Target: the MyTH4 domain of human unconventional myosin-XV.

Target sequence: MLTVPLRTPLTQLPAEHHAEAVSIFKLILRFMGDPHLHGARENIFGNYIVQKGLAVPELRDEILAQLANQVWHNHNAHNAERGWLLLAACLSGFAPSPCFNKYLLKFVSDYGRNGFQAVCQHRLMQAMGRAQQQGSGAARTLPPTQLEWTATY

Starting minibinder: SEALRRRVAKGLHAILHFLLHLPHEVMNKEGWEVAERANNLQQALARYGGDPEALARIDRAYRANARAFEKWVEENKERIAQ

In silico complex, binder last:
Amino acid sequence: MLTVPLRTPLTQLPAEHHAEAVSIFKLILRFMGDPHLHGARENIFGNYIVQKGLAVPELRDEILAQLANQVWHNHNAHNAERGWLLLAACLSGFAPSPCFNKYLLKFVSDYGRNGFQAVCQHRLMQAMGRAQQQGSGAARTLPPTQLEWTATY
Amino acid sequence: SEALRRRVAKGLHAILHFLLHLPHEVMNKEGWEVAERANNLQQALARYGGDPEALARIDRAYRANARAFEKWVEENKERIAQ
């Protein structure tokens, strides 16, 4: 089975974000599989990807979906653990959309391992709780509530 | 101002986009230092960019790092082209 670069986004994205989704996927592959990344260099890649999701809310679901896709049935234990690390780092900075949150929570619950699973579960459950509080019944809270929370830094 | 904050953010993303897509063998200690400073400035901008005085300091550091980036690219252009 061959691993090939992503040619189109995994999620529905406006065309103006397609090139960035492909670019982010290349960085995710390097983060997970580049043996020269560790220590401060790992943090630079991880922080850049998190900052991209903070800056462009439309890319959040795509970034999280790409990470879930790359850890799914990844038989390289080292690369899979790096993927879980980056997923946890992203979730510390931003949350998925309400619709994607439930699918990602199920994914993390079914396939997550070690301390990264617990961090990802906790963060996703907080996001679900916050969305329910804001939506109390019929009203839906649109992004940028998540961005406002993350921009308080 | 918001315009300044946006320009600095765009510049920092552009520097990091360029450097982080380079092969590891092209990056050297100085290149990683430029990337690290850009990354730290992104975090500072996110945290403090709403304060005009802090934004001005971040902008000055950004411009210094952008000059270091341009110098680094010029000094390493053969390796980058490879």

All structures and binding effects here are computed estimates that await experimental confirmation.

## Variant 1

Problem: In binder helix 1, His13 touches target Tyr48, Gln51 and Lys52, His17 grazes the surface, and Leu20 meets target Arg30, Ile44, Phe45 and Tyr48. Gln42, in helix 2, touches target Gln51. What's the likely effect of H13I/H17Q/L20I/Q42S?

Solution: Likely a large loss in binding. Ile13 and Ser42 only graze target Gln51, and binder Leu16 leaves target Tyr48, perhaps outweighing Gln17's new contact there. Only improvements carry forward, so the starting design stays.

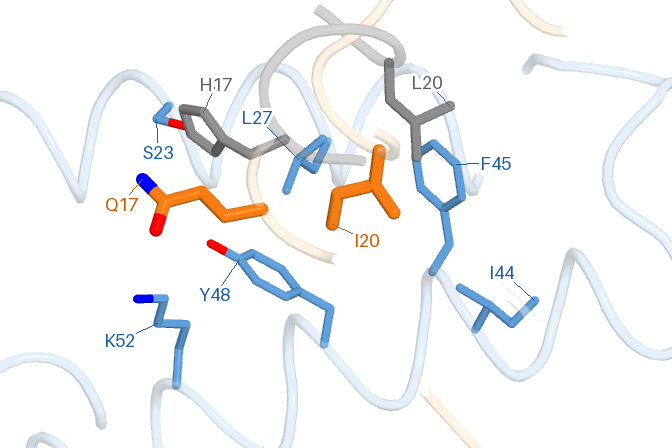
L20I and H17Q near target Ser23, Phe45 and Tyr48, with old side chains gray, new ones orange and target residues blue. Throughout, dashed lines are the polar contacts of just the one model drawn; some don't hold up in repeat predictions, and the text doesn't count them.

## Variant 2

Problem: Binder Asn39 (helix 2) touches target Ile44 and hydrogen-bonds to Asn47, while Arg57 (helix 3) has no steady contact. What's N39M/R57E likely to do to binding?

Solution: Likely diminish it. Met39 trades the hydrogen bond for packing against target Asn47 and Tyr48, and other contacts shift. Neither substitution can be blamed alone.

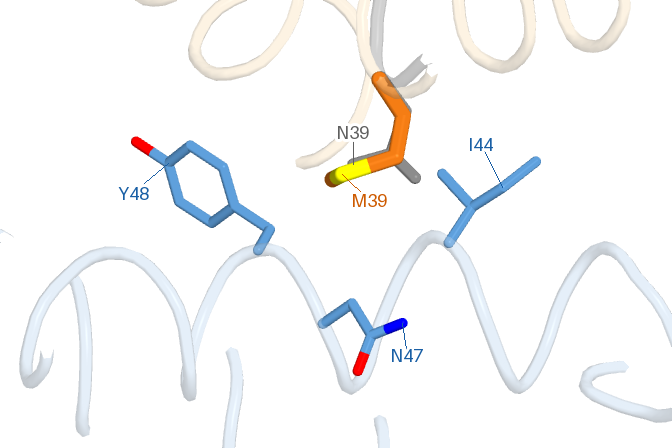
N39M near target Ile44, Asn47 and Tyr48, with the old binder overlaid on the new pose.

## Variant 3

Problem: Binder His21 (helix 1) touches target Ser23 and Leu27, and loop residue His24 touches target His36. How does H21S/H24R affect the thermodynamic favourability of binding?

Solution: It is predicted to go down. Arg24 still reaches target His36, but little Ser21 only skims its partners and binder His13 loses its packing, which may explain the drop.

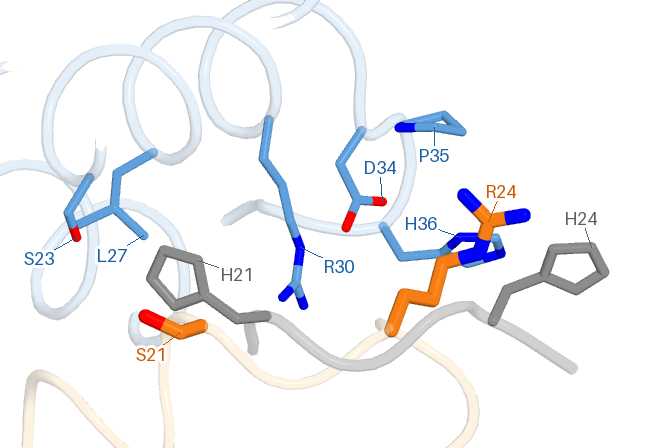
H21S and H24R near target Ser23, Leu27 and His36.

## Variant 4

Problem: Binder Trp32 (helix 2) lies against target Leu37, Arg41 and Phe45, and Asn39 meets target Ile44 and Asn47. Would ordering W32S/N39K give me a better binder?

Solution: No, a far worse one is predicted, with no reliable pose. Removing the large ring plausibly costs hydrophobic packing, though Lys39 may contribute.

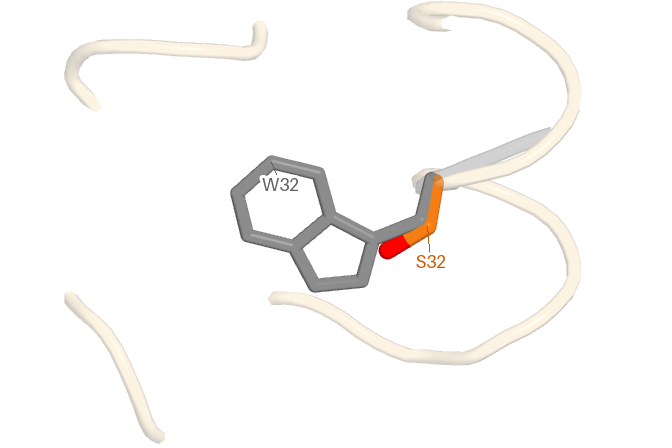
W32S, with the old binder overlaid on the new pose and no target residue near enough to draw.

## Variant 5

Problem: Binder loop residue Leu22 makes a backbone hydrogen bond to target Arg30, while His24, Trp32 and Gln42 touch target His36, the Leu37 patch and Gln51, respectively. What's the likely effect of L22D/H24Y/W32D/Q42I?

Solution: Likely a large loss in binding. Tyr24 hydrogen-bonds to target Asp34 and Asp32 pairs with target Arg41, apparently too little to replace the tryptophan's packing and position 22's lost bond.

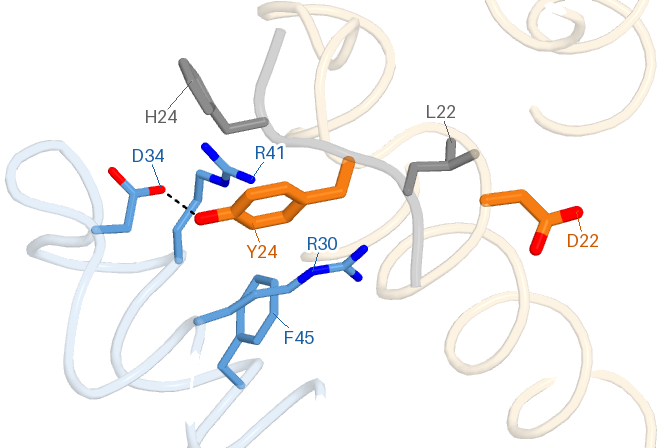
H24Y and L22D near target Arg30, Asp34 and Phe45, with the old binder overlaid on the new pose.

## Variant 6

Problem: Binder His13 touches target Tyr48, Gln51 and Lys52, and His17 grazes target Ser23 and Tyr48. Binder Leu4 and Leu41 lack steady contacts. What's L4I/H13D/H17Y/L41I likely to do to binding?

Solution: Likely enhance it, making this the best design so far. Asp13 forms a salt bridge with target Lys52 and a hydrogen bond to Tyr48, while Tyr17 rests against target Ser23. Charge pairing plausibly helps, though no substitution is isolated.

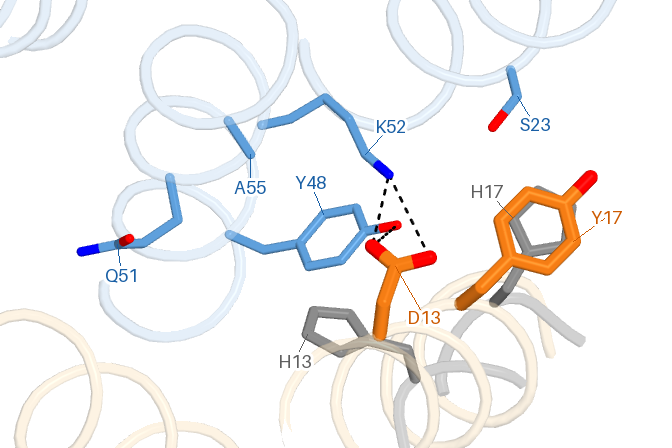
H13D and H17Y near target Ser23, Tyr48 and Lys52.

## Variant 7

Problem: Binder His21 now hydrogen-bonds to target Ser23 and touches Leu27, while His24 meets target His36. How does H21V/H24N affect the thermodynamic favourability of binding?

Solution: It is essentially unaffected in the prediction, and neither substitution is kept. Asn24 hydrogen-bonds to target Arg30, Asp34 and His36, possibly offsetting Val21's faint contact.

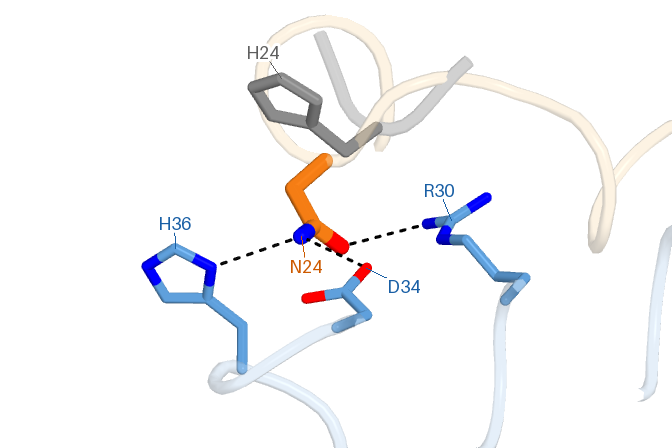
H24N near target Arg30, Asp34 and His36.

## Variant 8

Problem: In binder helix 2, Ala35 grazes target Ile44, Asn39 meets target Ile44 and Asn47, and Gln42 touches target Gln51. Would ordering A35S/N39V/Q42H give me a better binder?

Solution: No, a far worse one is expected. Short, branched Val39 keeps target Ile44 but misses Asn47, and binder Asp13 leaves target Tyr48. These losses may add up.

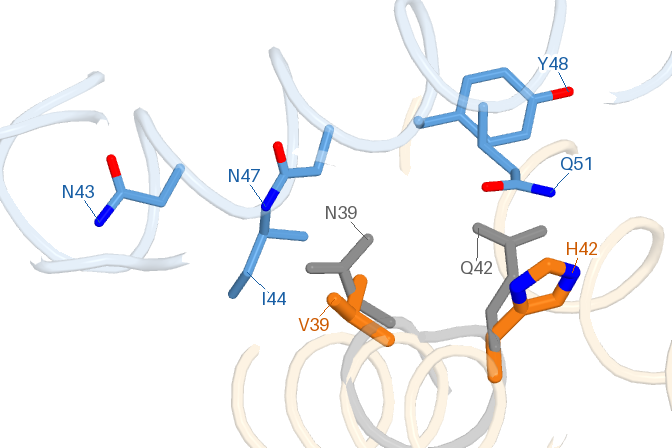
N39V and Q42H near target Ile44, Asn47 and Gln51.

## Variant 9

Problem: Binder His24 touches target His36, Glu36 (helix 2) touches target Ile44, and Ala54 and Arg67 (helix 3) lack steady contacts. What's the likely effect of H24Y/E36R/A54D/R67K?

Solution: Likely a loss in binding. Tyr24 gains a hydrogen bond to target Arg41, but Arg36 only skims target Ile44 and binder Asn39 loses its contacts, suggesting a looser helix 2 fit.

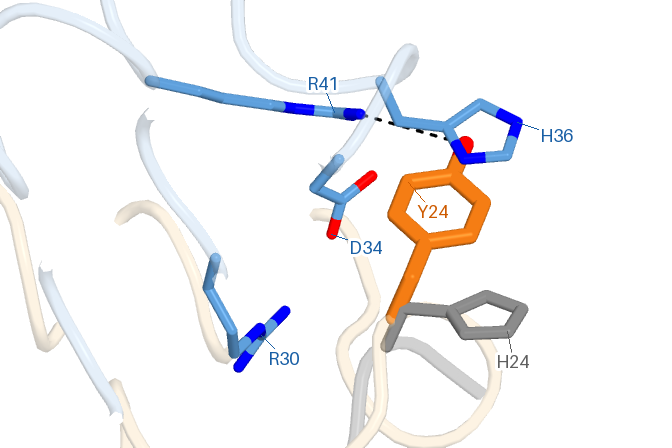
H24Y near target His36 and Arg41.

## Variant 10

Problem: In binder helix 2, Trp32 covers target Leu37, Arg41 and Phe45, while Gln42 touches and Ala46 grazes target Gln51. What's W32Q/Q42F/A46F likely to do to binding?

Solution: Likely diminish it. Gln32 hydrogen-bonds to target Glu42 and Phe46 reaches target Leu54 and Pro143, probably without repaying the lost tryptophan packing.

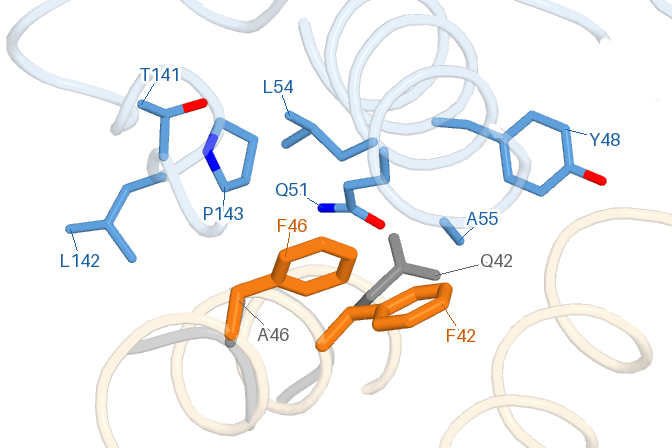
A46F and Q42F near target Gln51, Leu54 and Pro143.

## Variant 11

Problem: Binder Asp13 engages target Tyr48 and Lys52, Trp32 covers the target's Leu37 patch, and Gln42 touches target Gln51. How does D13S/W32F/Q42L affect the thermodynamic favourability of binding?

Solution: It is predicted to fall sharply. Neutral Ser13 cannot form the salt bridge, and Phe32 touches only target Arg41. Both losses may matter.

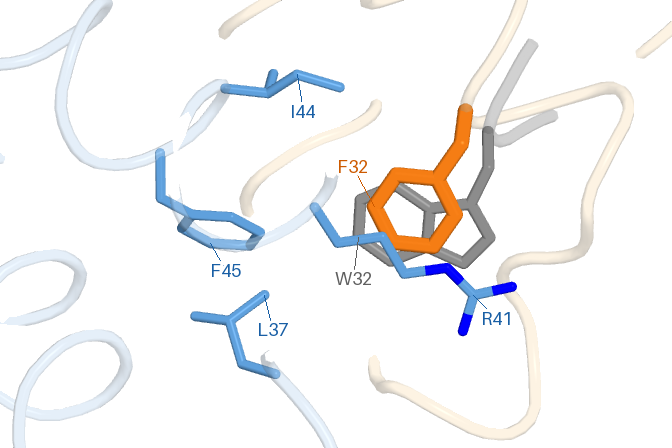
W32F near target Leu37, Arg41 and Phe45.

## Variant 12

Problem: Binder His21 meets target Ser23 and Leu27, His24 meets target His36, and Trp32 covers the target's Leu37 patch. Binder Arg47 (helix 2) has no steady contact. Would ordering H21N/H24P/W32F/R47Y give me a better binder?

Solution: No, an equivalent one is predicted, so nothing is kept. Phe32 here reaches target Leu37, Arg41 and Ile44. Tyr47 adds contacts with target Leu142, Pro143 and Gln146, perhaps balancing hydrogen bonds lost by binder Asp13 and Asn39.

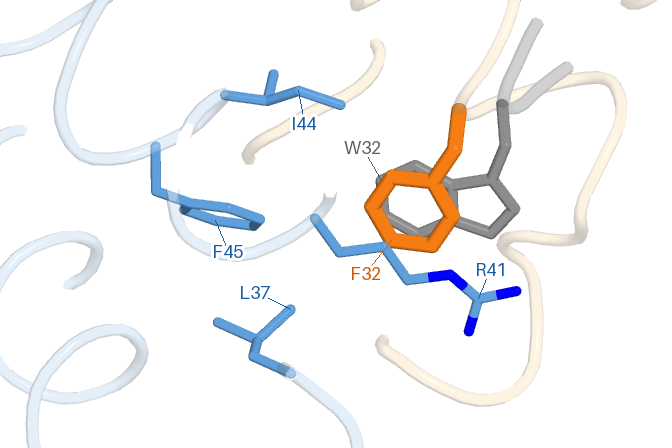
W32F near target Leu37, Arg41 and Ile44.

## Variant 13

Problem: Binder Asp13 engages target Tyr48 and Lys52, Asn39 meets target Ile44 and Asn47, and binder Arg47 lacks a steady partner. What's the likely effect of D13I/N39R/R47Y?

Solution: Likely a large loss in binding. Ile13 forfeits the salt bridge, a plausible cause. Arg39 packs without hydrogen-bonding, and Tyr47 finds no lasting contact this time.

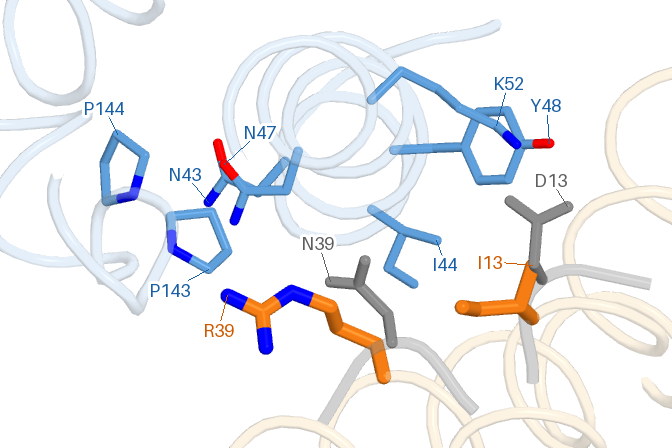
N39R and D13I near target Ile44, Asn47, Tyr48 and Lys52.

## Variant 14

Problem: Binder Asn39 touches target Ile44 and hydrogen-bonds to Asn47, while binder Arg47 remains unengaged. What's N39M/R47L likely to do to binding?

Solution: Likely enhance it, and both substitutions join the best design so far. Met39 lies against target Asn47 and Tyr48, and Leu47 against target Leu142. Since N39M loses ground in variant 2, the hydrophobic leucine pairing may make the difference, although the backgrounds also differ.

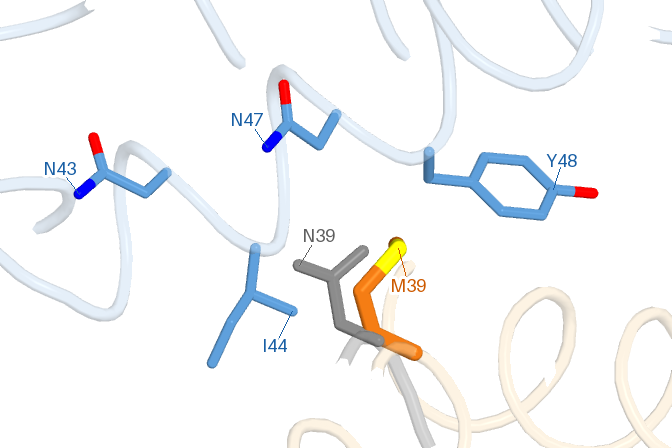
N39M near target Ile44, Asn47 and Tyr48.

## Variant 15

Problem: Binder Asp13 engages target Tyr48 and Lys52, Gln42 touches target Gln51, and Gln43 (helix 2) touches target Leu142 and Pro143. How does D13F/Q42T/Q43F affect the thermodynamic favourability of binding?

Solution: It is computed to drop steeply. Phe13 spreads over target Tyr48, Gln51, Lys52 and Ala55, and Phe43 swaps target Leu142 for Asn47 and Gln51. Added packing seems a poor replacement for the salt bridge.

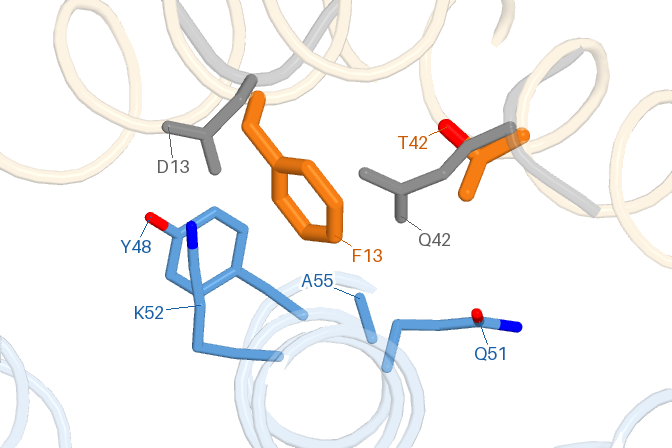
D13F and Q42T near target Tyr48, Gln51 and Lys52.

## Variant 16

Problem: Binder Ala14 (helix 1) has no steady contact, and His24 touches target His36. Would ordering A14D/H24R give me a better binder?

Solution: No, an equivalent one is expected, and neither substitution is kept. Asp14 finds no partner, while Arg24 adds a salt bridge with target Asp34. The contacts don't explain why that brings no gain.

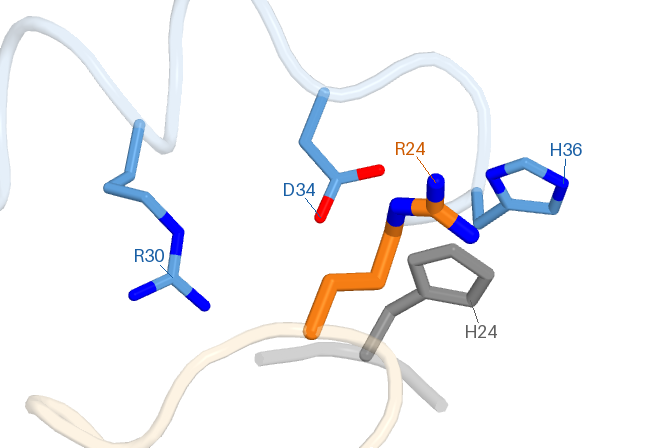
H24R near target Asp34 and His36.

## Variant 17

Problem: Binder Tyr17 and loop residue Pro23 only graze the target, His21 touches target Leu27, and Trp32 covers target Leu37, Arg41 and Ile44. What's the likely effect of Y17F/H21N/P23K/W32Y?

Solution: Likely a loss in binding. Asn21 scarcely reaches target Leu27 and Tyr32 keeps only target Arg41, so reduced hydrophobic contact is a plausible cause.

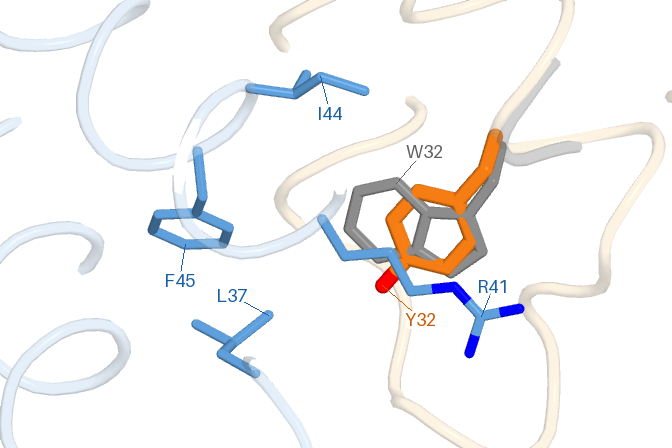
W32Y near target Leu37, Arg41 and Ile44.

## Variant 18

Problem: Binder His24 touches target His36, Lys29 (helix 2) has no steady contact, and Gln43 touches target Leu142 and Pro143. What's H24R/K29D/Q43H likely to do to binding?

Solution: Likely enhance it slightly, and all three join the best design so far. Arg24 forms a salt bridge with target Asp34, Asp29 forms another with target Arg41, and His43 retains the packing. Given variant 16's level result, the charge reversal at 29 may be what helps, though it is not isolated.

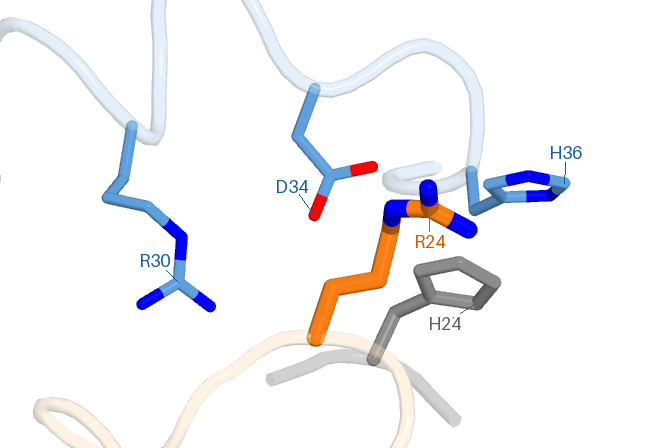
H24R near target Arg30, Asp34 and His36.

## Variant 19

Problem: Binder Tyr17 grazes target Ser23 and Tyr48, and Met39 spans target Ile44, Asn47 and Tyr48. Binder His43 and Leu47 both touch target Leu142. How does Y17H/M39N/H43F/L47E affect the thermodynamic favourability of binding?

Solution: It is predicted to go down. His17 hydrogen-bonds to target Ser23, but Asn39 keeps only target Ile44. Phe43 leaves target Leu142, and Glu47 sets a charged side chain against it. Poorer hydrophobic packing probably contributes.

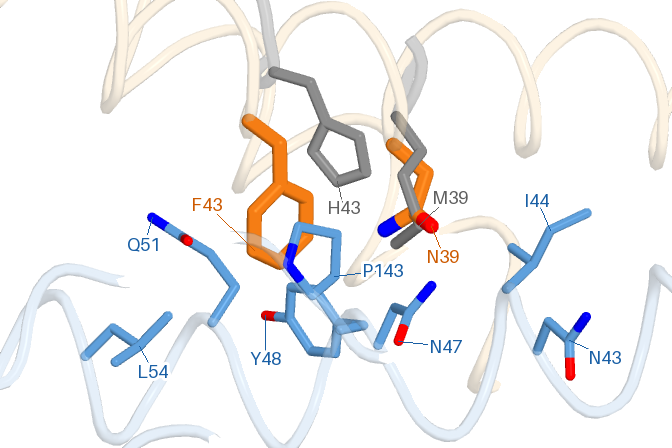
H43F and M39N near target Ile44, Asn47, Gln51 and Pro143.

## What the predictions favour

The best design overall is variant 18, predicted to bind far better than the start. It carries L4I/H13D/H17Y/H24R/K29D/N39M/L41I/Q43H/R47L.

Final sequence: SEAIRRRVAKGLDAILYFLLHLPREVMNDEGWEVAERAMNIQHALALYGGDPEALARIDRAYRANARAFEKWVEENKERIAQ

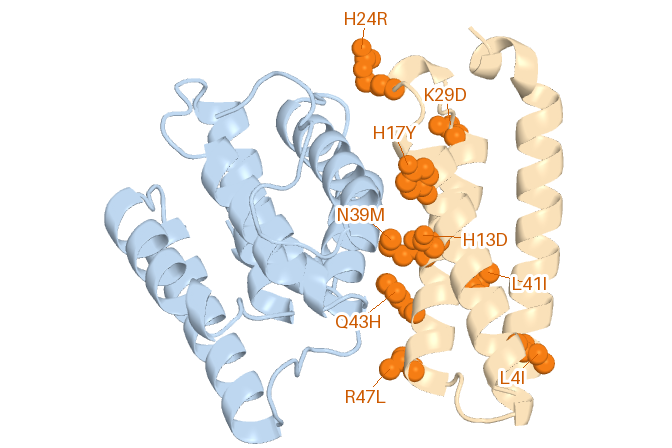
The final complex, with the target pale blue, the binder pale orange and side chains that differ from the start as orange spheres.

The predictions favour a hydrophobic centre. Binder Leu16, Leu20 and Met39 together cover target Ile44, Phe45 and Tyr48, while Trp32 spans target Leu37, Arg41 and Ile44. Position 32 seems to need a large aromatic side chain: the only replacement in a variant that holds level is a phenylalanine with similarly broad contact. Leu47 extends the nonpolar surface to target Leu142.

Around that centre they favour complementary charges, chiefly binder Asp13 opposite target Lys52, with weaker support for Asp29 opposite target Arg41 and Arg24 opposite target Asp34. Position 24 appears fairly tolerant. Binder His21 hydrogen-bonds to target Ser23, and Leu20 and Leu22 make backbone hydrogen bonds to target Arg30.

Because the substitutions come in groups, the cautions are inferences. The predictions argue against removing the acid at binder position 13, putting small or polar residues at 32, and using valine or a positive charge at 39. Every variant that replaces binder Gln42 also fares worse, so it is best left against target Gln51.